Researcher: The target is an acyl carrier protein from Streptomycetaceae, with this sequence: MRHLAGTAAQALVQRVARLLEIPEDQIDHRRPLRDLGLNSLMATQLRAELCSDWGLDVSAGRLLGPDSLHRILATIA

The starting design is a 69-residue minibinder: SLSLEELIELAAEMIDELAQAIKKIAAEPNNEEPAEEELRRYLEAYYEARSTYRELKEELEREKEEENN

The predicted pose of the binder on its target:
Amino acid sequence: MRHLAGTAAQALVQRVARLLEIPEDQIDHRRPLRDLGLNSLMATQLRAELCSDWGLDVSAGRLLGPDSLHRILATIA
Amino acid sequence: SLSLEELIELAAEMIDELAQAIKKIAAEPNNEEPAEEELRRYLEAYYEARSTYRELKEELEREKEEENN
């Protein structure tokens, strides 16, 4: 069994925490990223970093839409 | 880090993707309350992204004027 997708999910959470300037363990995974404070500029930067570092293409609708962080993480796991 | 021109290009792509998500939701039946709230959330994100895009474009024009002086 492989857990490589988990490191990409960990990277997403770490970068969200950095952008929002809150501790990683205080991020509520049941909320959409916009409700946590992520704006379009942050989402642009996040998307670019995920693509550059992990080869992941996460859509703007996924990042800025109504899906909870938990659901977003499930799509990249 | 990303250049201002790169940020503008990526923001334009995000605006287009949000517009496409809005079209998909608008094509569904409108008698579902979760779909209406979902649409509202996408519209809010769309307008915020357009405002950011406009600000980035204005910043780029200011940079070009400073470089040409």

How does it sit?

Modeller: Every structure and binding effect here is computed, and nothing is measured. The binder lays two helices against the target. On helix 1, L7 and L10 meet target L41 and T44, M14 and L18 cover target A60 and L64, and E17 forms a salt bridge with target R47 and a hydrogen bond to the target's A60 backbone.

On helix 2, E38 and Y42 lie against the target loop around P66, and A45 faces target R34 and L64. R41 pairs with target D35, while E48 pairs with target R34 and hydrogen-bonds to target S40. The best design so far is our reference, and each variant is built on it.

Researcher: If we swap in L7Y/M14Y/R41M, does the binder hold on any differently?

Modeller: Yes, it is predicted to lose much of its hold, and no reliable pose emerges. Tyrosines may be too bulky where L7 meets target L41 and M14 meets target T44 and A60. Methionine also cannot replace R41's salt bridge to target D35. The effects can't be separated.

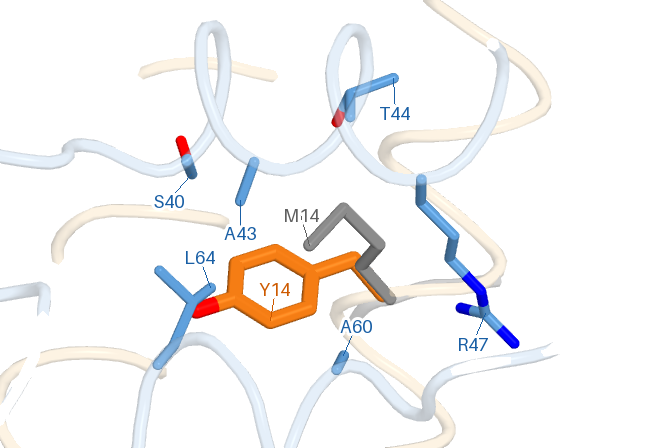
M14Y laid onto the earlier pose near target T44, A60 and L64, with the old side chain gray, the new one orange and target residues blue. Throughout, dashed lines are the polar contacts of just the one model drawn; a bond that most other predictions lack is treated as absent in the text.

Researcher: Summarise the binding consequence of E17R/E48V.

Modeller: Greatly reduced predicted binding, with no dependable placement. Both glutamates pair with target arginines in the reference. Arginine at 17 would face the like charge of target R47, and valine at 48 can neither pair with target R34 nor offer side-chain hydrogen bonds to target S40.

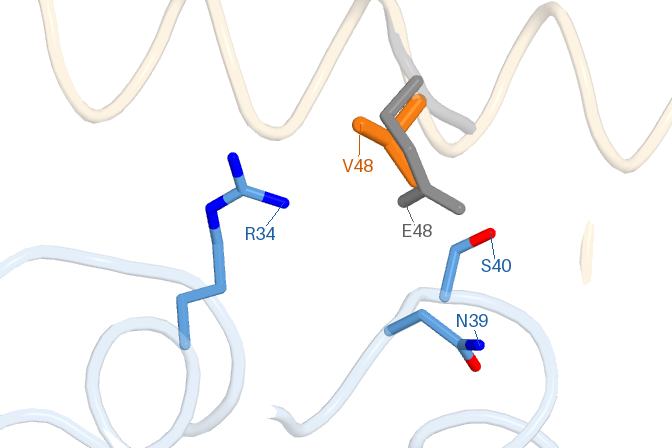
E48V laid onto the earlier pose near target R34, N39 and S40.

Researcher: Is M14W/R41D/A49R a stronger or weaker binder than the reference?

Modeller: Far weaker in the prediction, and its position is uncertain. Tryptophan may crowd the patch around target T44 and A60, aspartate would put a negative charge by target D35, and a long arginine replaces an alanine that only grazes target S40. Any could contribute.

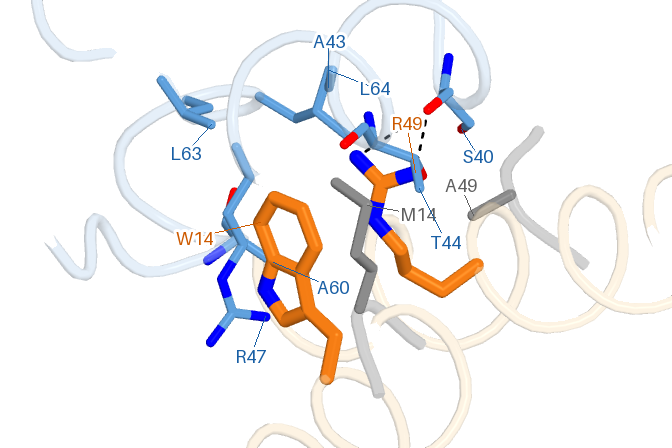
M14W and A49R with target S40, T44, R47 and A60.

Researcher: Does M14T/E48D/A49L change the binder's hold?

Modeller: Yes, the modelled hold falls sharply, leaving no trustworthy pose. Threonine offers less nonpolar surface than M14 to target A60 and L64, aspartate may fall short of target R34, and leucine adds bulk by target S40. This variant alone can't tell us which matters.

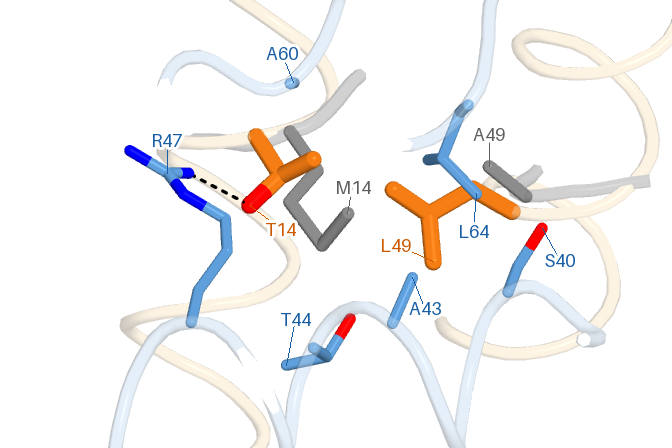
M14T and A49L with target S40, T44, A60 and L64.

Researcher: What is the binding consequence of E48H/A49E?

Modeller: Much reduced binding is expected, with no settled pose. Histidine lacks the negative charge that pairs E48 with target R34. A glutamate next door, near target S40, apparently doesn't compensate.

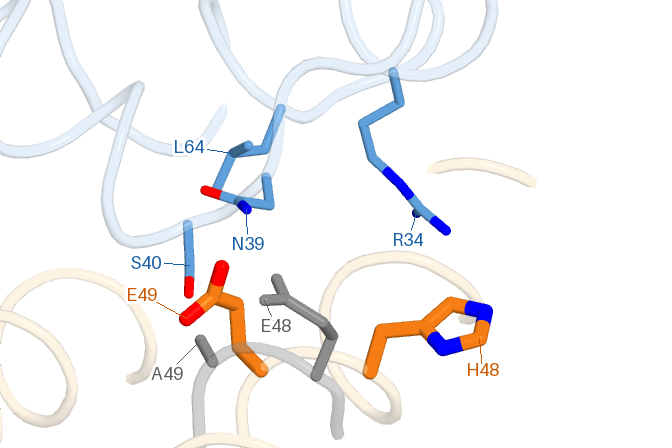
E48H and A49E with target R34, N39 and S40.

Researcher: Is L18T/R41E stronger or weaker?

Modeller: Predicted to be far weaker, and it can't be placed with confidence. Threonine shrinks the nonpolar cover over target A60 and L64, while glutamate would turn the attraction to target D35 into repulsion. Either might explain it.

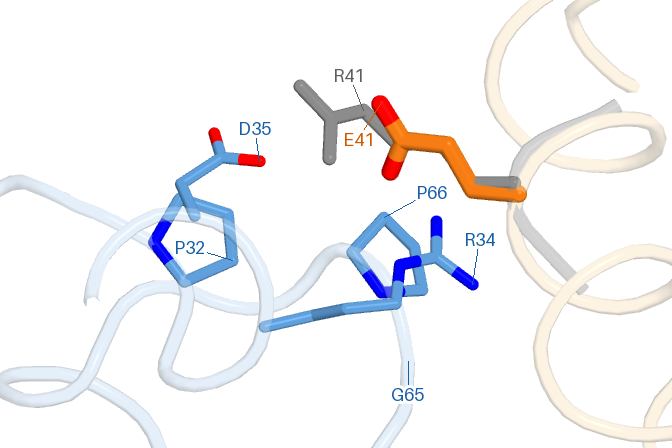
R41E with target R34, D35 and P66.

Researcher: With L18P/A45E, does the binder hold on differently?

Modeller: Yes, it loses its predicted hold badly and has no clear pose. Proline probably disrupts helix 1 where L18 meets target L64. Glutamate brings bulk and charge to a spot where alanine sits against that same leucine.

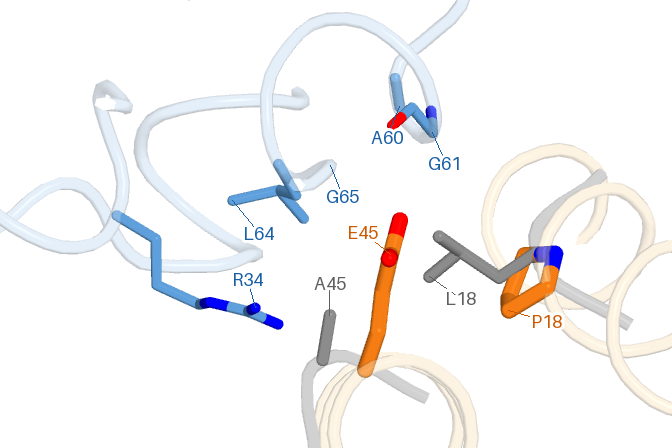
A45E and L18P with target R34, A60 and L64.

Researcher: Summarise what A49L alone does to binding.

Modeller: Greatly enhanced predicted binding, so this becomes the reference. Alanine only brushes target S40, whereas leucine rests against it, plausibly filling spare room. Elsewhere, L10 gains target R47 and A48 and E17 gains target S59, although M14 leaves target L64 and E48 loses its hydrogen bond to the target's S40 backbone. The earlier loss with M14T/E48D/A49L therefore probably comes from the other edits.

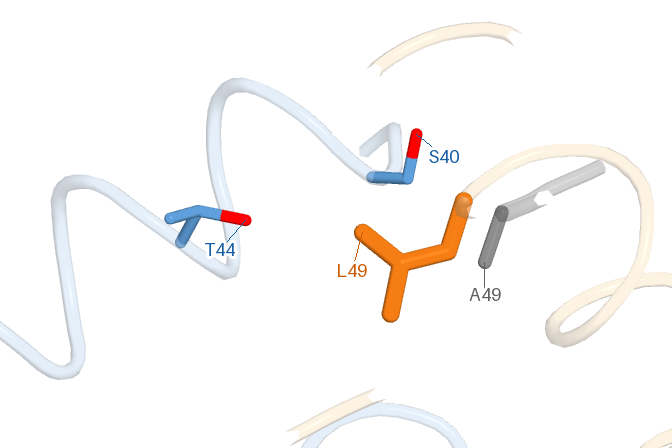
A49L with target S40 and T44.

Researcher: Is M14V/E38A stronger or weaker than this reference?

Modeller: Stronger, as modelled, and both edits carry forward. Valine keeps methionine's contacts with target T44 and A60 but gives up target A43 and R47. Alanine still meets target P66, so that contact needs no charge. L7 also settles against target L41, and R41 against target P32. Smaller side chains may let the helices seat better, but neither edit can take the credit alone.

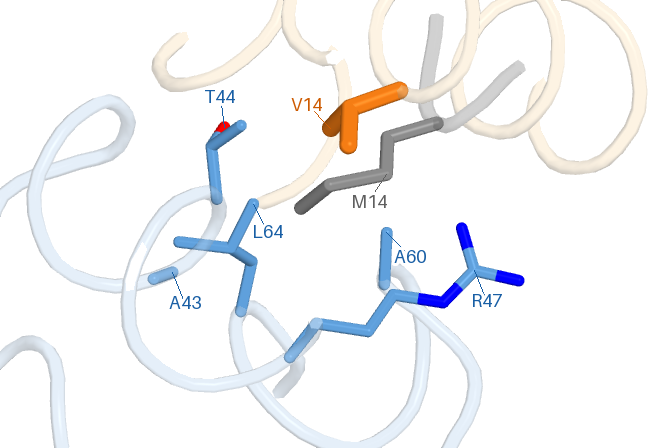
M14V with target A43, T44, R47 and A60.

Researcher: If we swap in E9D, does the hold change?

Modeller: Not really; it is predicted to be about the same, and the reference stays. Neither side chain makes steady contact with the target, and the charge is preserved.

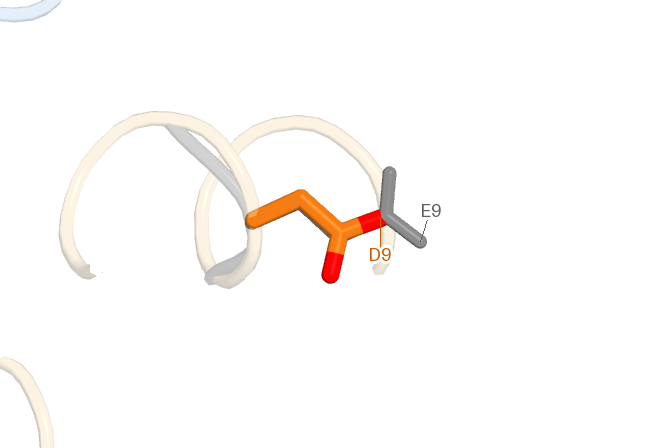
E9D, with no target residue close enough to draw.

Researcher: What does L18V mean for binding?

Modeller: Greatly reduced binding in the prediction. Leucine lies against target L64, but the shorter valine scarcely reaches it. Y42 gains a hydrogen bond to the target's G61 backbone, yet that doesn't make up the loss. Position 18 seems to need leucine's reach, and valine's poorer fit to a helix may add to the cost.

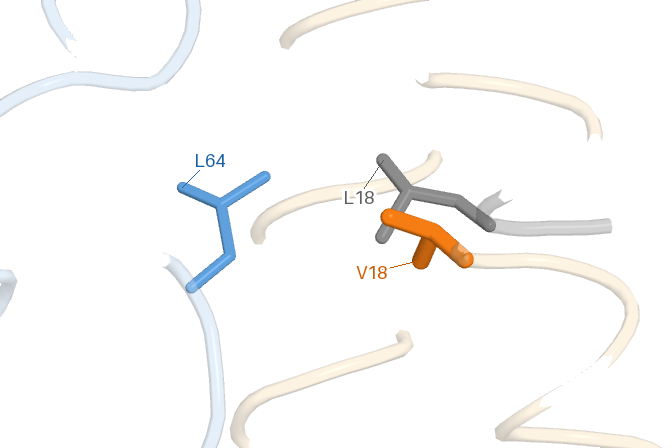
L18V with target L64.

Researcher: Is I22V stronger or weaker?

Modeller: Neither; it is computed to be about on par, so we keep isoleucine. Neither residue consistently touches the target, and trimming a methyl group here seems to matter little.

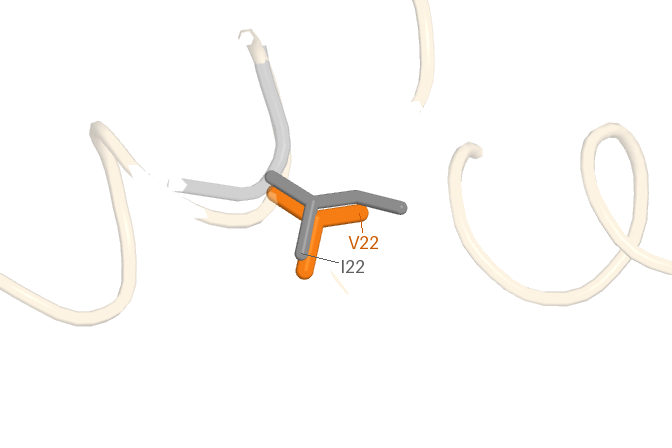
I22V, with no target residue near enough to show.

Researcher: Does L10A/A21L/E44D alter the binder's hold?

Modeller: Yes, it is predicted to hold on better, and it becomes the reference. Alanine at 10 skims target T44 and A48, as leucine did. Leucine at 21 adds a faint touch on target G61, and aspartate at 44 gives up glutamate's salt bridge to target R34. Meanwhile, E13 takes over from E17 as the partner of target R47, and E17 regains target S59. The edited residues' own contacts don't explain the gain, which may come from that rearrangement.

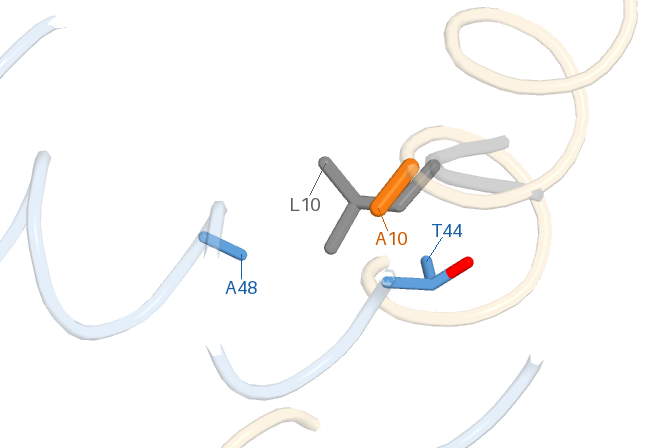
L10A with target T44 and A48.

Researcher: Summarise the binding consequence of R41Y/E48D.

Modeller: Reduced predicted binding. Tyrosine keeps arginine's contacts with target P32, G65 and P66 and adds target R34, but it has only a hydrogen bond to target D35 in place of the salt bridge. Aspartate retains the hydrogen bonds to target S40 and loses the pairing with target R34. The lost charge pairs are the likely cause, though their shares are unknown.

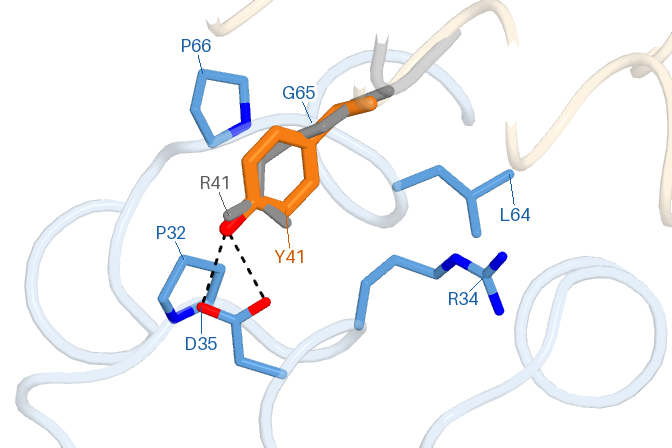
R41Y with target P32, R34, D35 and P66.

Researcher: Is E48P stronger or weaker than the reference?

Modeller: Far weaker in the model, with no credible pose. Proline has no carboxylate to offer target R34 or S40, and it probably distorts helix 2 as well. We can't separate the lost contacts from the backbone strain.

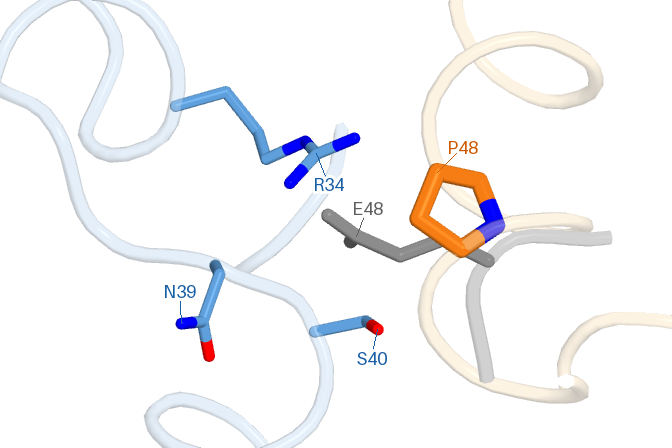
E48P laid onto the earlier pose near target R34, N39 and S40.

Researcher: If we swap in A45V, is the hold any different?

Modeller: Yes, it is expected to loosen. Valine still meets target L64, but A38 loses target P66, and R41 moves off target P32 and G65 toward the like charge of target R34. That suggests the branched side chain is too large and displaces helix 2.

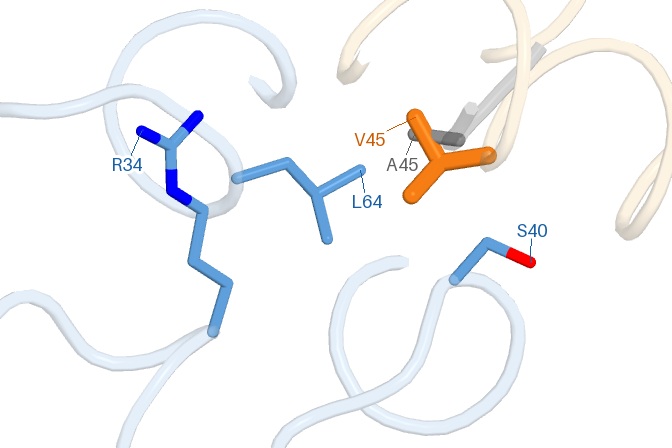
A45V with target R34, S40 and L64.

Researcher: What is the consequence of E17Q/Y42F for binding?

Modeller: Greatly reduced predicted binding, with no reliable placement. E17 hydrogen-bonds to the target backbone at A60 and G61, and neutral glutamine may do that less well. Y42 lies against target G61 and G65, and phenylalanine keeps the ring but drops the hydroxyl. Both changes look mild, and either or both could be responsible.

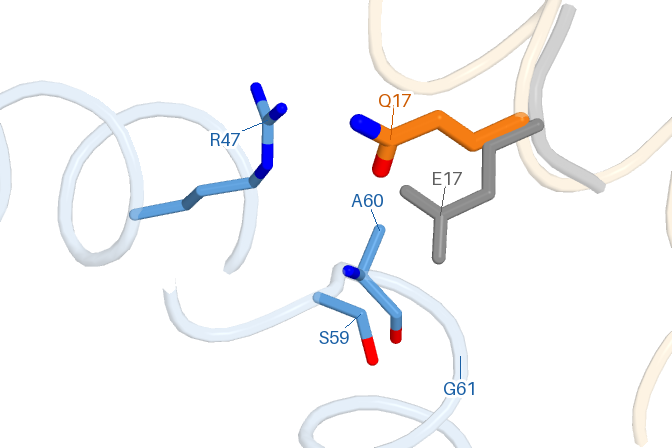
E17Q laid onto the earlier pose near target S59, A60 and G61.

Researcher: Is V14M stronger or weaker?

Modeller: Weaker, by prediction, even though methionine adds target A43, R47 and L64 to valine's contacts. Target R47 switches back from E13 to E17, and E17 loses its hydrogen bond to the target's G61 backbone. This isolates position 14 and favors valine in this design, perhaps because its compactness permits the better polar arrangement.

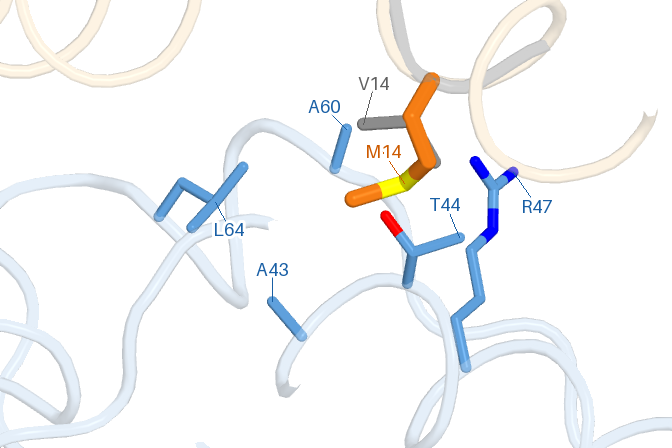
V14M with target A43, T44, R47, A60 and L64.

Researcher: Does A45G change how the binder holds on?

Modeller: Not really; the modelled hold is about the same, so alanine stays. Glycine gives up target L64 and only grazes target R34 and S40, while Y42 loses target G65. Taken with A45V, this suggests that staying small matters more here than touching target L64.

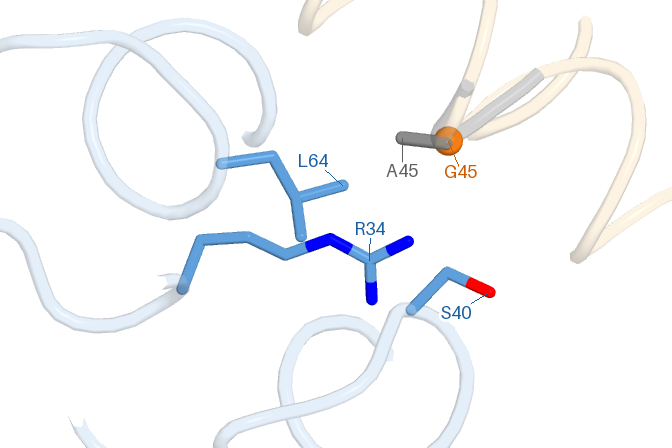
A45G with target R34, S40 and L64.

Researcher: Which design is best overall?

Modeller: The one carrying L10A/M14V/A21L/E38A/E44D/A49L. It has a confidently modelled interface and is predicted to bind far better than the start. Its sequence is: SLSLEELIEAAAEVIDELAQLIKKIAAEPNNEEPAEEALRRYLDAYYELRSTYRELKEELEREKEEENN

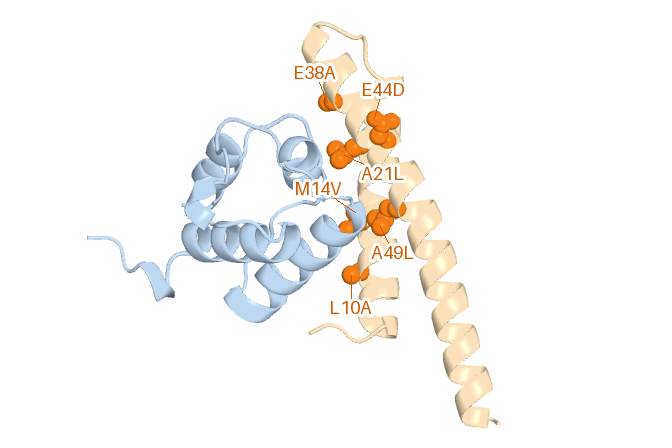
The whole final complex, with the target pale blue, the binder pale orange and side chains that differ from the start as orange spheres.

Researcher: So what does this target want from a binder?

Modeller: The predictions favor nonpolar side chains sized to each site. Leucine suits binder position 49, against target S40, and position 18, against target L64. Compact valine suits 14, over target T44 and A60, and alanine or glycine suits 45.

Around these, they favor complementary charges: E48 for target R34 and S40, R41 for target D35, and E13 for target R47. E17 and Y42, by the target's A60 to G65 stretch, are worth keeping, although the evidence for them and for R41 comes from combined edits. E13 is supported only by its contact. Positions 9 and 22, away from the interface, tolerate conservative changes.

The predictions argue against extra bulk at 14 or 45, a shorter side chain at 18, proline in the contacting helices, and removing or reversing the charges at 41 and 48. A side chain that touches more of the target can still lower predicted binding, so check what happens to its neighbours' contacts too.